Shaping a minibinder against CyaY

An exposed beta sheet is an awkward thing to grip. A binder must cover its greasy side chains closely enough to displace water, while accommodating the polar groups scattered among them. The target here, the iron-sulfur cluster assembly protein CyaY from Buchnera aphidicola, offers such a surface, bordered by loops and a short helix. All structures and binding changes described here come from computation, and none has been checked by experiment.

The target sequence is MHDIMFHKKIKKTLSTIEEVLNNNNKNIDFDYLLLDNMLEITFSNNKKIILTSQIFLKQLWIATSNQGYHLLYKKRTWICIRSKKTIKKILKKEFFIQTNYLFKLNLLNNI

The starting design, a helical minibinder of 74 residues, is MTKEELLEKIEEFIEEIKKKKKKSKKKKIKELSALLYAASILYIMVKYVPPDDKETLEDYESFLKDLKKLLEKV

Predicted structure:
């Protein structure tokens, strides 16, 4: 993937996750900070999910209180190198762990 | 290595990049800034992953070695 296309994909991915957060915000308490290459989510228990781009590897990196994830963009979605799980499946699990609420994640089908 | 040892190594590497950047000509500053950014992201990720995630920490240590090789070429 070309560097410009990678940056565009990261920006679209992070802004889509922001939209998911905004769509679920009325039901649960969390904060987030969105930057060009980073999205930090802080839950009411003070645990965080950090999503960042690593341009040198053309990867999306996710750190949670449970583990780190390294994702490659393959077959029109982000897929974890180690587990082969999609970004949607990863975030469904991690959001549920922190909130005990099943987020509506349909927007992630198309990133 | 442990999470704390890795954080210390990344901090040392970041300081090395900053020192080179101060002494470098304009054409090298873009490359050094990119390395500094990548190392800063690595520091953040190591800080927030749990210390018992050995596989992830090994991946991050390996990436630090790759960044060090890139700095040698600058």
């Amino acid at each position: 993937m070309h560097d410009i296309m990678f940056h565009k994909k990261i920006k679209k991915t992070l802004s889509t996750i922001e939209e998911v957060l905004n769509n679920n915000n009325k039901n649960i308490d969390f904060d987030y900070l969105l930057l060009d290459n980073m999205l930090e989510i802080t839950f009411s228990n003070n645990k965080k999910i950090i999503l960042t781009s690593q341009i040198f590897l053309k990867q999306l990196w996710i750190a949670t209180s449970n583990q780190g994830y390294h994702l490659l963009y393959k077959k029109r979605t982000w897929i974890c190198i180690r587990s082969k799980k999609t970004i949607k499946k990863i975030l469904k699990k991690e959001f549920f762990i922190q909130t005990n609420y099943l987020f509506k994640l349909n927007l992630l089908n198309n990133i | 290595m442990t999470k704390e040892e890795l954080l210390e190594k990344i901090e040392e590497f970041i300081e090395e990049i900053k020192k080179k950047k101060k002494k470098s000509k304009k054409k090298k500053i873009k490359e050094l800034s990119a390395l500094l950014y990548a190392a800063s992201i690595l520091y953040i990720m190591v800080k927030y992953v749990p210390p018992d995630d050995k596989e992830t920490l090994e991946d991050y240590e390996s990436f630090l070695k790759d960044l060090k090789k890139l700095l040698e070429k600058v």

The binder's second and third helices and the loop between them face the target. Each mutant is made from the best design so far and compared with it.

The first mutant carries F63W, and the binder is now predicted to bind much less readily. Binder F63, on the third helix, nestles among target Q54, F56, L57 and W61. Tryptophan keeps only W61 of these and reaches G68, while binder A38 loses touch with target F56. The larger ring probably cannot sit in the same hollow, and phenylalanine stays.

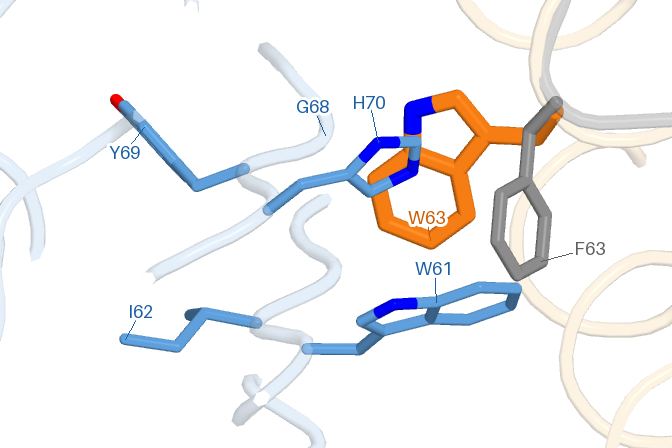
F63W near target W61, G68 and H70, with the old binder laid onto the new pose, the old side chain gray, the new one orange and target residues blue. Dashes in these pictures mark polar contacts in a single prediction; the discussion ignores those that don't recur across predictions.

The V49I mutant is expected to associate more readily than the best design so far. This binder loop residue rests against target A63 both before and after. An extra methylene may fill the space over that small side chain more fully, though no new partner appears. V49I is carried forward.

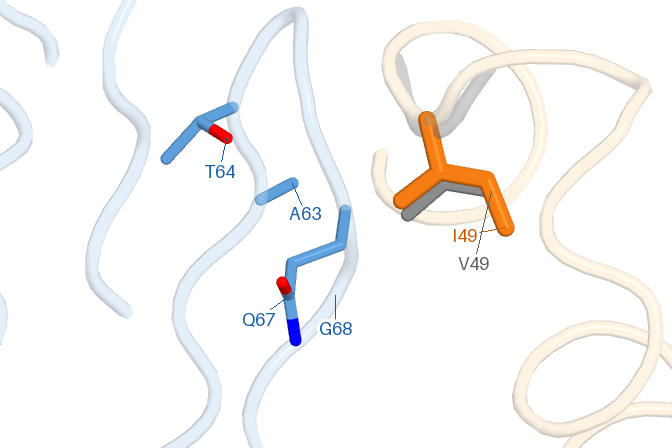
V49I beside target A63, T64, Q67 and G68.

The A34E substitution is about neutral for predicted affinity. Alanine on the binder's second helix touches target F56, whereas glutamate hardly reaches it. This contact seems peripheral enough to spare, but nothing is gained and alanine remains.

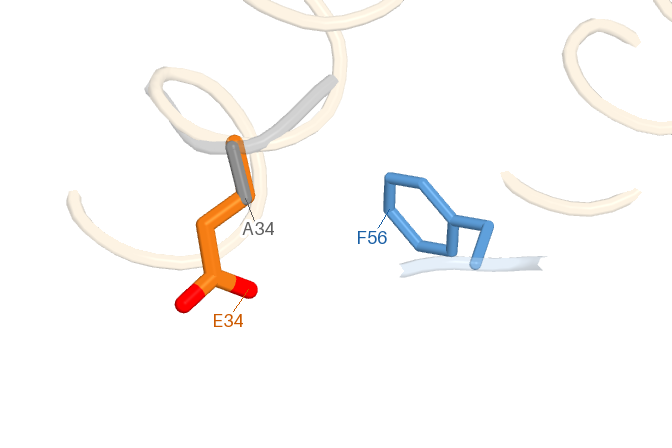
A34E beside target F56.

With L42K, D59Y and F63H together, modelled binding falls sharply. Binder L42 had leaned on target W61, D59 had touched target H70 and formed a salt bridge with R82, and F63 had filled its hollow. The mutant cannot be placed reliably on the target. Making hydrophobic contacts polar while removing a charge pair is plausibly costly, but no single substitution can be blamed. None is kept.

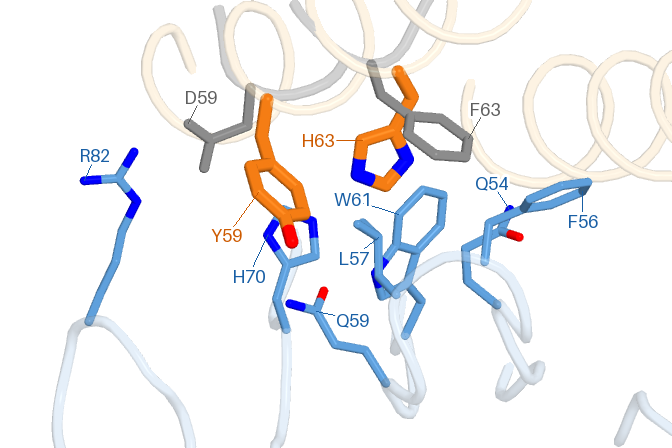
F63H and D59Y near target F56, W61, H70 and R82, with the mutant laid onto the earlier design's pose.

The Y60K mutant is predicted to associate far less readily. Tyrosine on the binder's third helix lies against target W61 and H70 and hydrogen bonds to the latter. With lysine, no dependable binding arrangement emerges. A positive charge may be unwelcome near target H70 and R82, and the substitution is dropped.

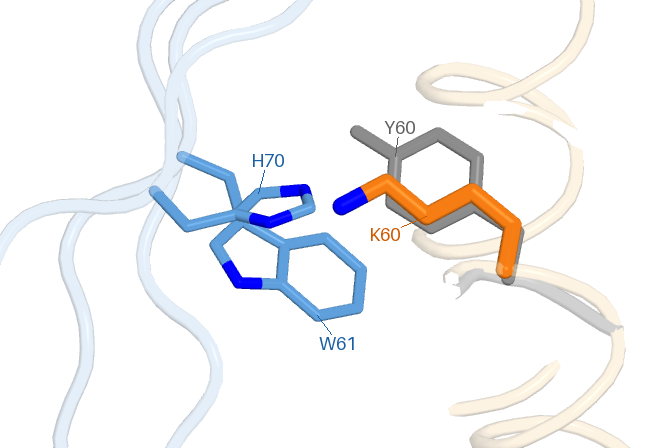
Y60K near target W61 and H70, with the mutant laid onto the earlier design's pose.

The D53E substitution reduces computed affinity. Aspartate in the binder's loop touches target Q67 and hydrogen bonds to the backbone of G68. Glutamate keeps the touch but loses the bond, probably because its carboxylate sits too far out. Binder Y37 gains hydrogen bonds to target S53, but binder I44, M45 and D59 shed contacts. Aspartate stays.

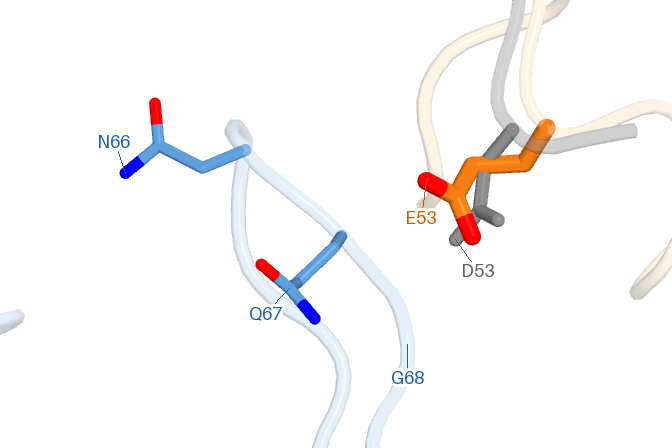
D53E beside target N66, Q67 and G68.

Given F63L, the binder is predicted to bind much less readily. Leucine still meets target Q54, L57 and W61, but misses F56. Among other shifts, binder Y60 loses its hydrogen bond to target H70 and binder D59 gains one. Hydrophobicity alone seems insufficient at a spot that suits a flat ring, so F63 is retained.

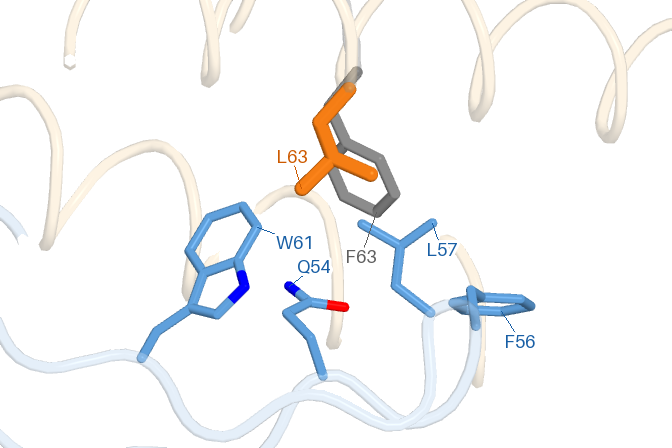
F63L among target Q54, F56, L57 and W61.

The I41V mutant should associate about as readily as the best design so far, according to the prediction. Valine on the second helix keeps isoleucine's contact with target T52 and adds W61, while binder I44 parts from target M38. These changes may offset each other, and valine is not adopted.

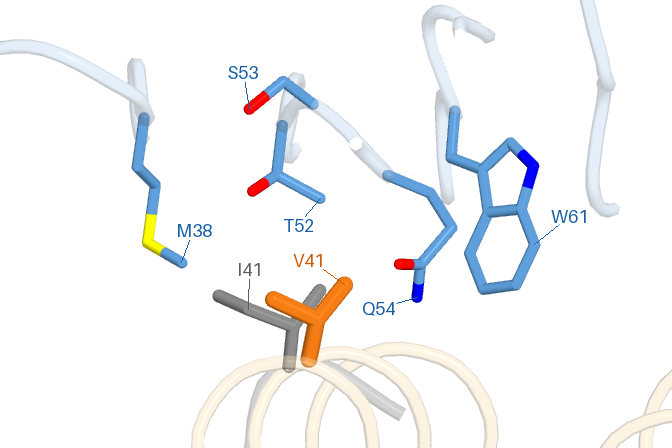
I41V near target M38, T52 and W61.

The F63Y substitution lowers predicted affinity, though less severely than tryptophan or leucine. Tyrosine preserves all of phenylalanine's partners and adds a hydrogen bond to target Q54, with further contacts appearing elsewhere. The contacts therefore do not explain the loss. Perhaps stripping water from the hydroxyl costs more than its bond repays. Phenylalanine again stays.

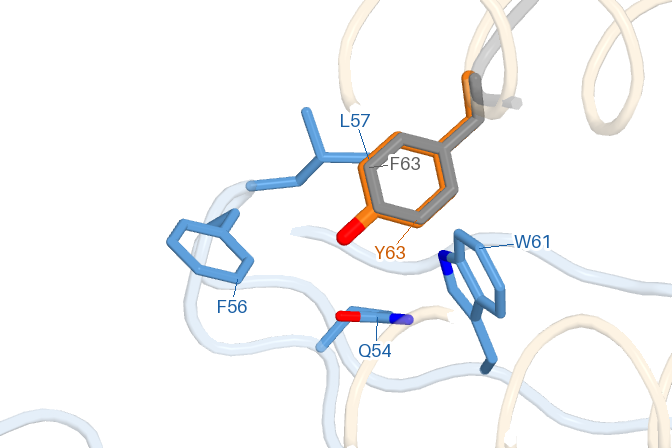
F63Y among target Q54, F56, L57 and W61.

With L42Y, the binder's computed binding weakens greatly. Both side chains reach target W61 from the second helix, but with tyrosine, binder F63 loses target F56 and binder I44 loses target M38, despite gains at binder M45 and Y48. The bulkier ring may push neighboring contacts out of position. Leucine is kept.

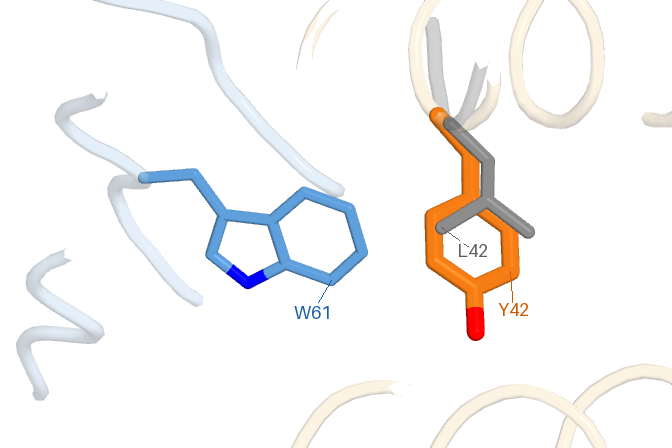
L42Y beside target W61.

The mutant combining E11G, I41R and M45F is expected to associate less readily. Binder position 11, on the first helix, has no lasting target contact in either form. R41 trades target T52 for M38, and F45 adds target I50 and L51 to methionine's partners T52, W61, I62 and A63. The broader coverage does not account for the decline. Glycine may destabilize the helix, but its effect is not isolated, and the set is discarded.

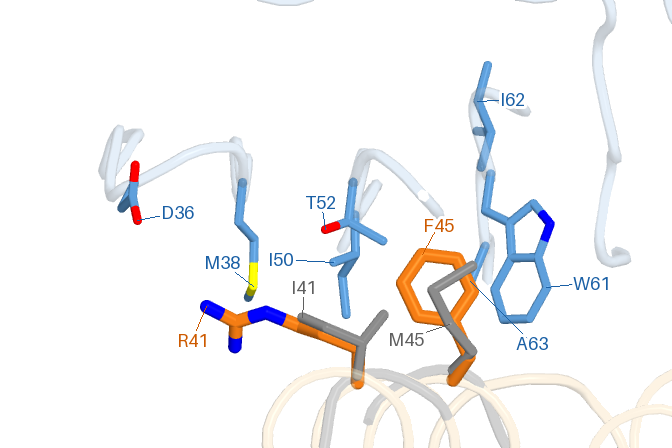
M45F and I41R near target M38, I50, T52, W61 and A63.

Together, the I41R, M45F and E55A substitutions enhance predicted affinity. F45 spreads across the same stretch of sheet, while R41 touches target M38 and T52 and hydrogen bonds to the backbone of D36. On the third helix, A55 gives up glutamate's salt bridge with target R82. This mutant differs from the preceding one only at positions 11 and 55, so restoring E11, introducing A55, or both must explain the reversal. Alanine's preference for helices, and glycine's poor fit in them, would be consistent with that. All three substitutions are carried forward.

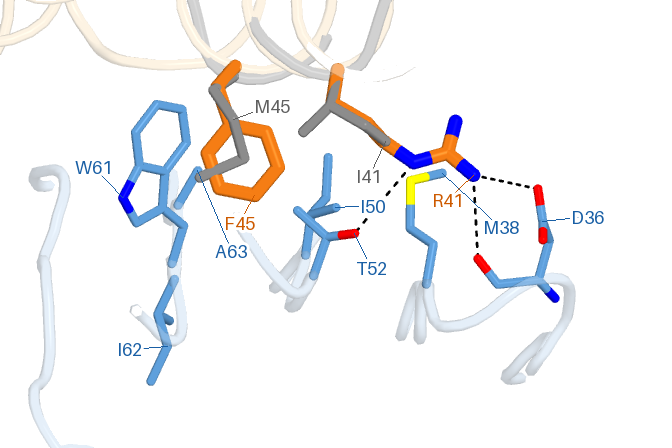
M45F and I41R near target D36, M38, T52, W61 and A63.

Carrying Y48N, the binder is predicted to bind less readily. Tyrosine at the end of the second helix covers target K48, I50, A63, T64 and S65 and hydrogen bonds to the backbone of target K48. Asparagine reaches only I50, and binder R41 loses its contact with target T52. The short amide seems unable to span this patch and is not kept.

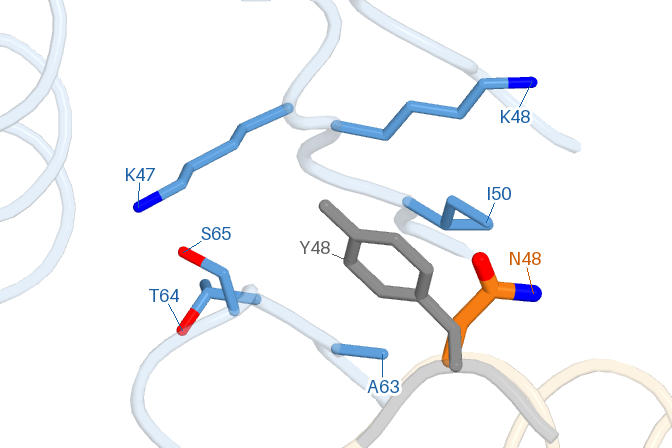
Y48N near target K48, I50, A63, T64 and S65.

The Y48V mutant also associates less readily in the model. Valine holds target I50, A63 and T64, but loses K48, S65 and the hydrogen bond, and binder R41 again leaves target T52. Since polar and nonpolar replacements both fall short, tyrosine's reach and hydroxyl probably matter. It stays.

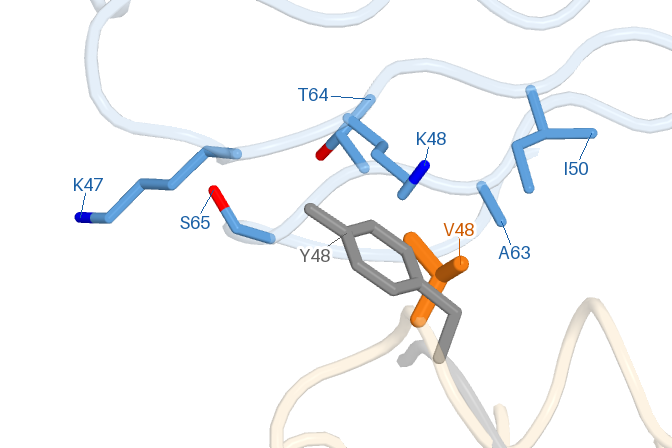
Y48V near target K48, I50, A63, T64 and S65.

The Y60D substitution raises computed affinity. Aspartate gives up the ring's packing against target W61 and H70 but still hydrogen bonds to H70. Binder F45 shifts away from target I50, L51 and T52 toward G68, while binder A38 and R41 gain hydrogen bonds to target Q54 and N37, respectively. A ring is apparently dispensable here. The contrast with lysine suggests a preference for negative over positive charge, although lysine was tried in an earlier background. Y60D is carried forward.

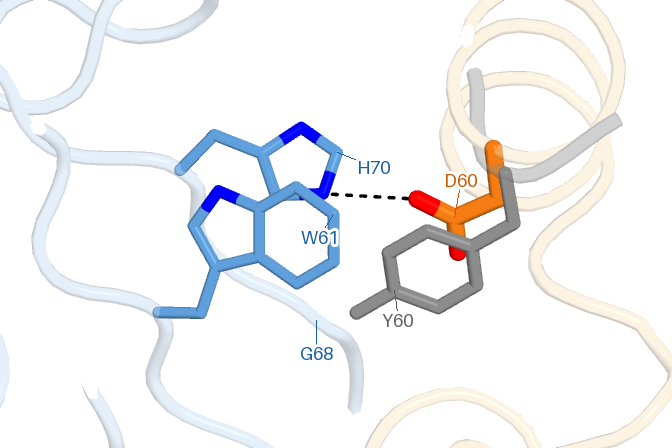
Y60D near target W61, G68 and H70.

With R41N, the binder is predicted to bind about as before. Arginine forms a salt bridge with target D36 and hydrogen bonds to T52 and the backbones of D36 and N37. Asparagine instead bonds to the backbone of target S53, while binder Y37 engages target N37. One polar network appears able to replace another, and R41 remains.

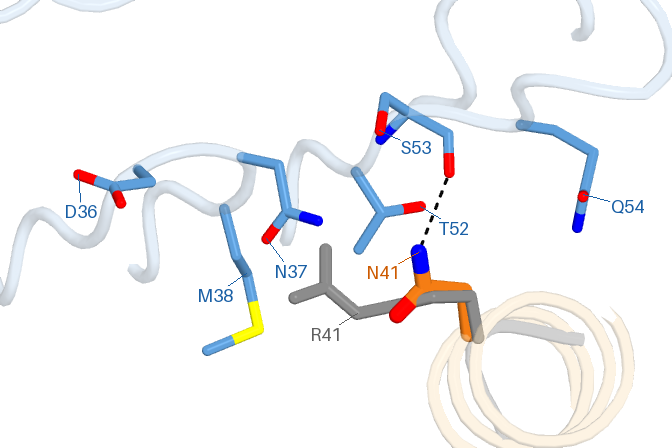
R41N near target D36, N37, T52 and S53.

The best design overall carries I41R, M45F, V49I, E55A and Y60D. It is predicted to bind far better than the starting design, with a confidently modelled interface. Its sequence is MTKEELLEKIEEFIEEIKKKKKKSKKKKIKELSALLYAASRLYIFVKYIPPDDKATLEDDESFLKDLKKLLEKV

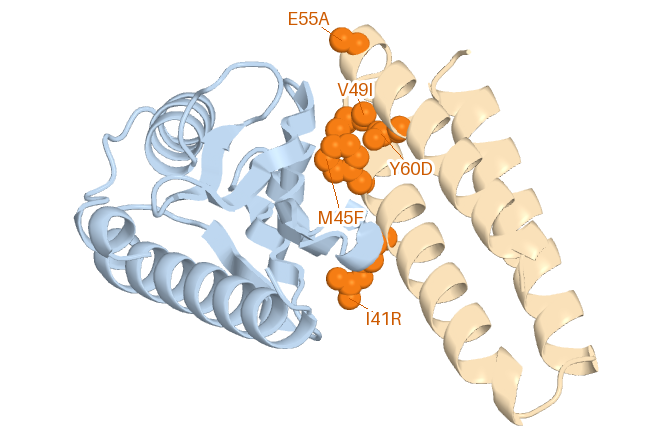
The whole final complex, with the target pale blue, the binder pale orange and side chains that differ from the start as orange spheres.

For this target, the predictions favor a closely fitted hydrophobic center: binder F63 among target Q54, F56, L57 and W61, and binder L42 against target W61. Binder F45 also covers the sheet, though its benefit was never isolated. Toward the binder's loop, they favor isoleucine at 49 over target A63 and a far-reaching tyrosine at 48 by target K48 and I50. Short acidic side chains suit the polar rim, with binder D53 bonding to the target G68 backbone and binder D60 to target H70, while binder D59 pairs with target R82. Binder positions 34 and 41 tolerate some variety, and the salt bridge from 55 can be spared. The changes to avoid are a larger, hydroxylated or nonaromatic side chain at 63, a bulky ring at 42, a small residue at 48, a longer acid at 53 and lysine at 60.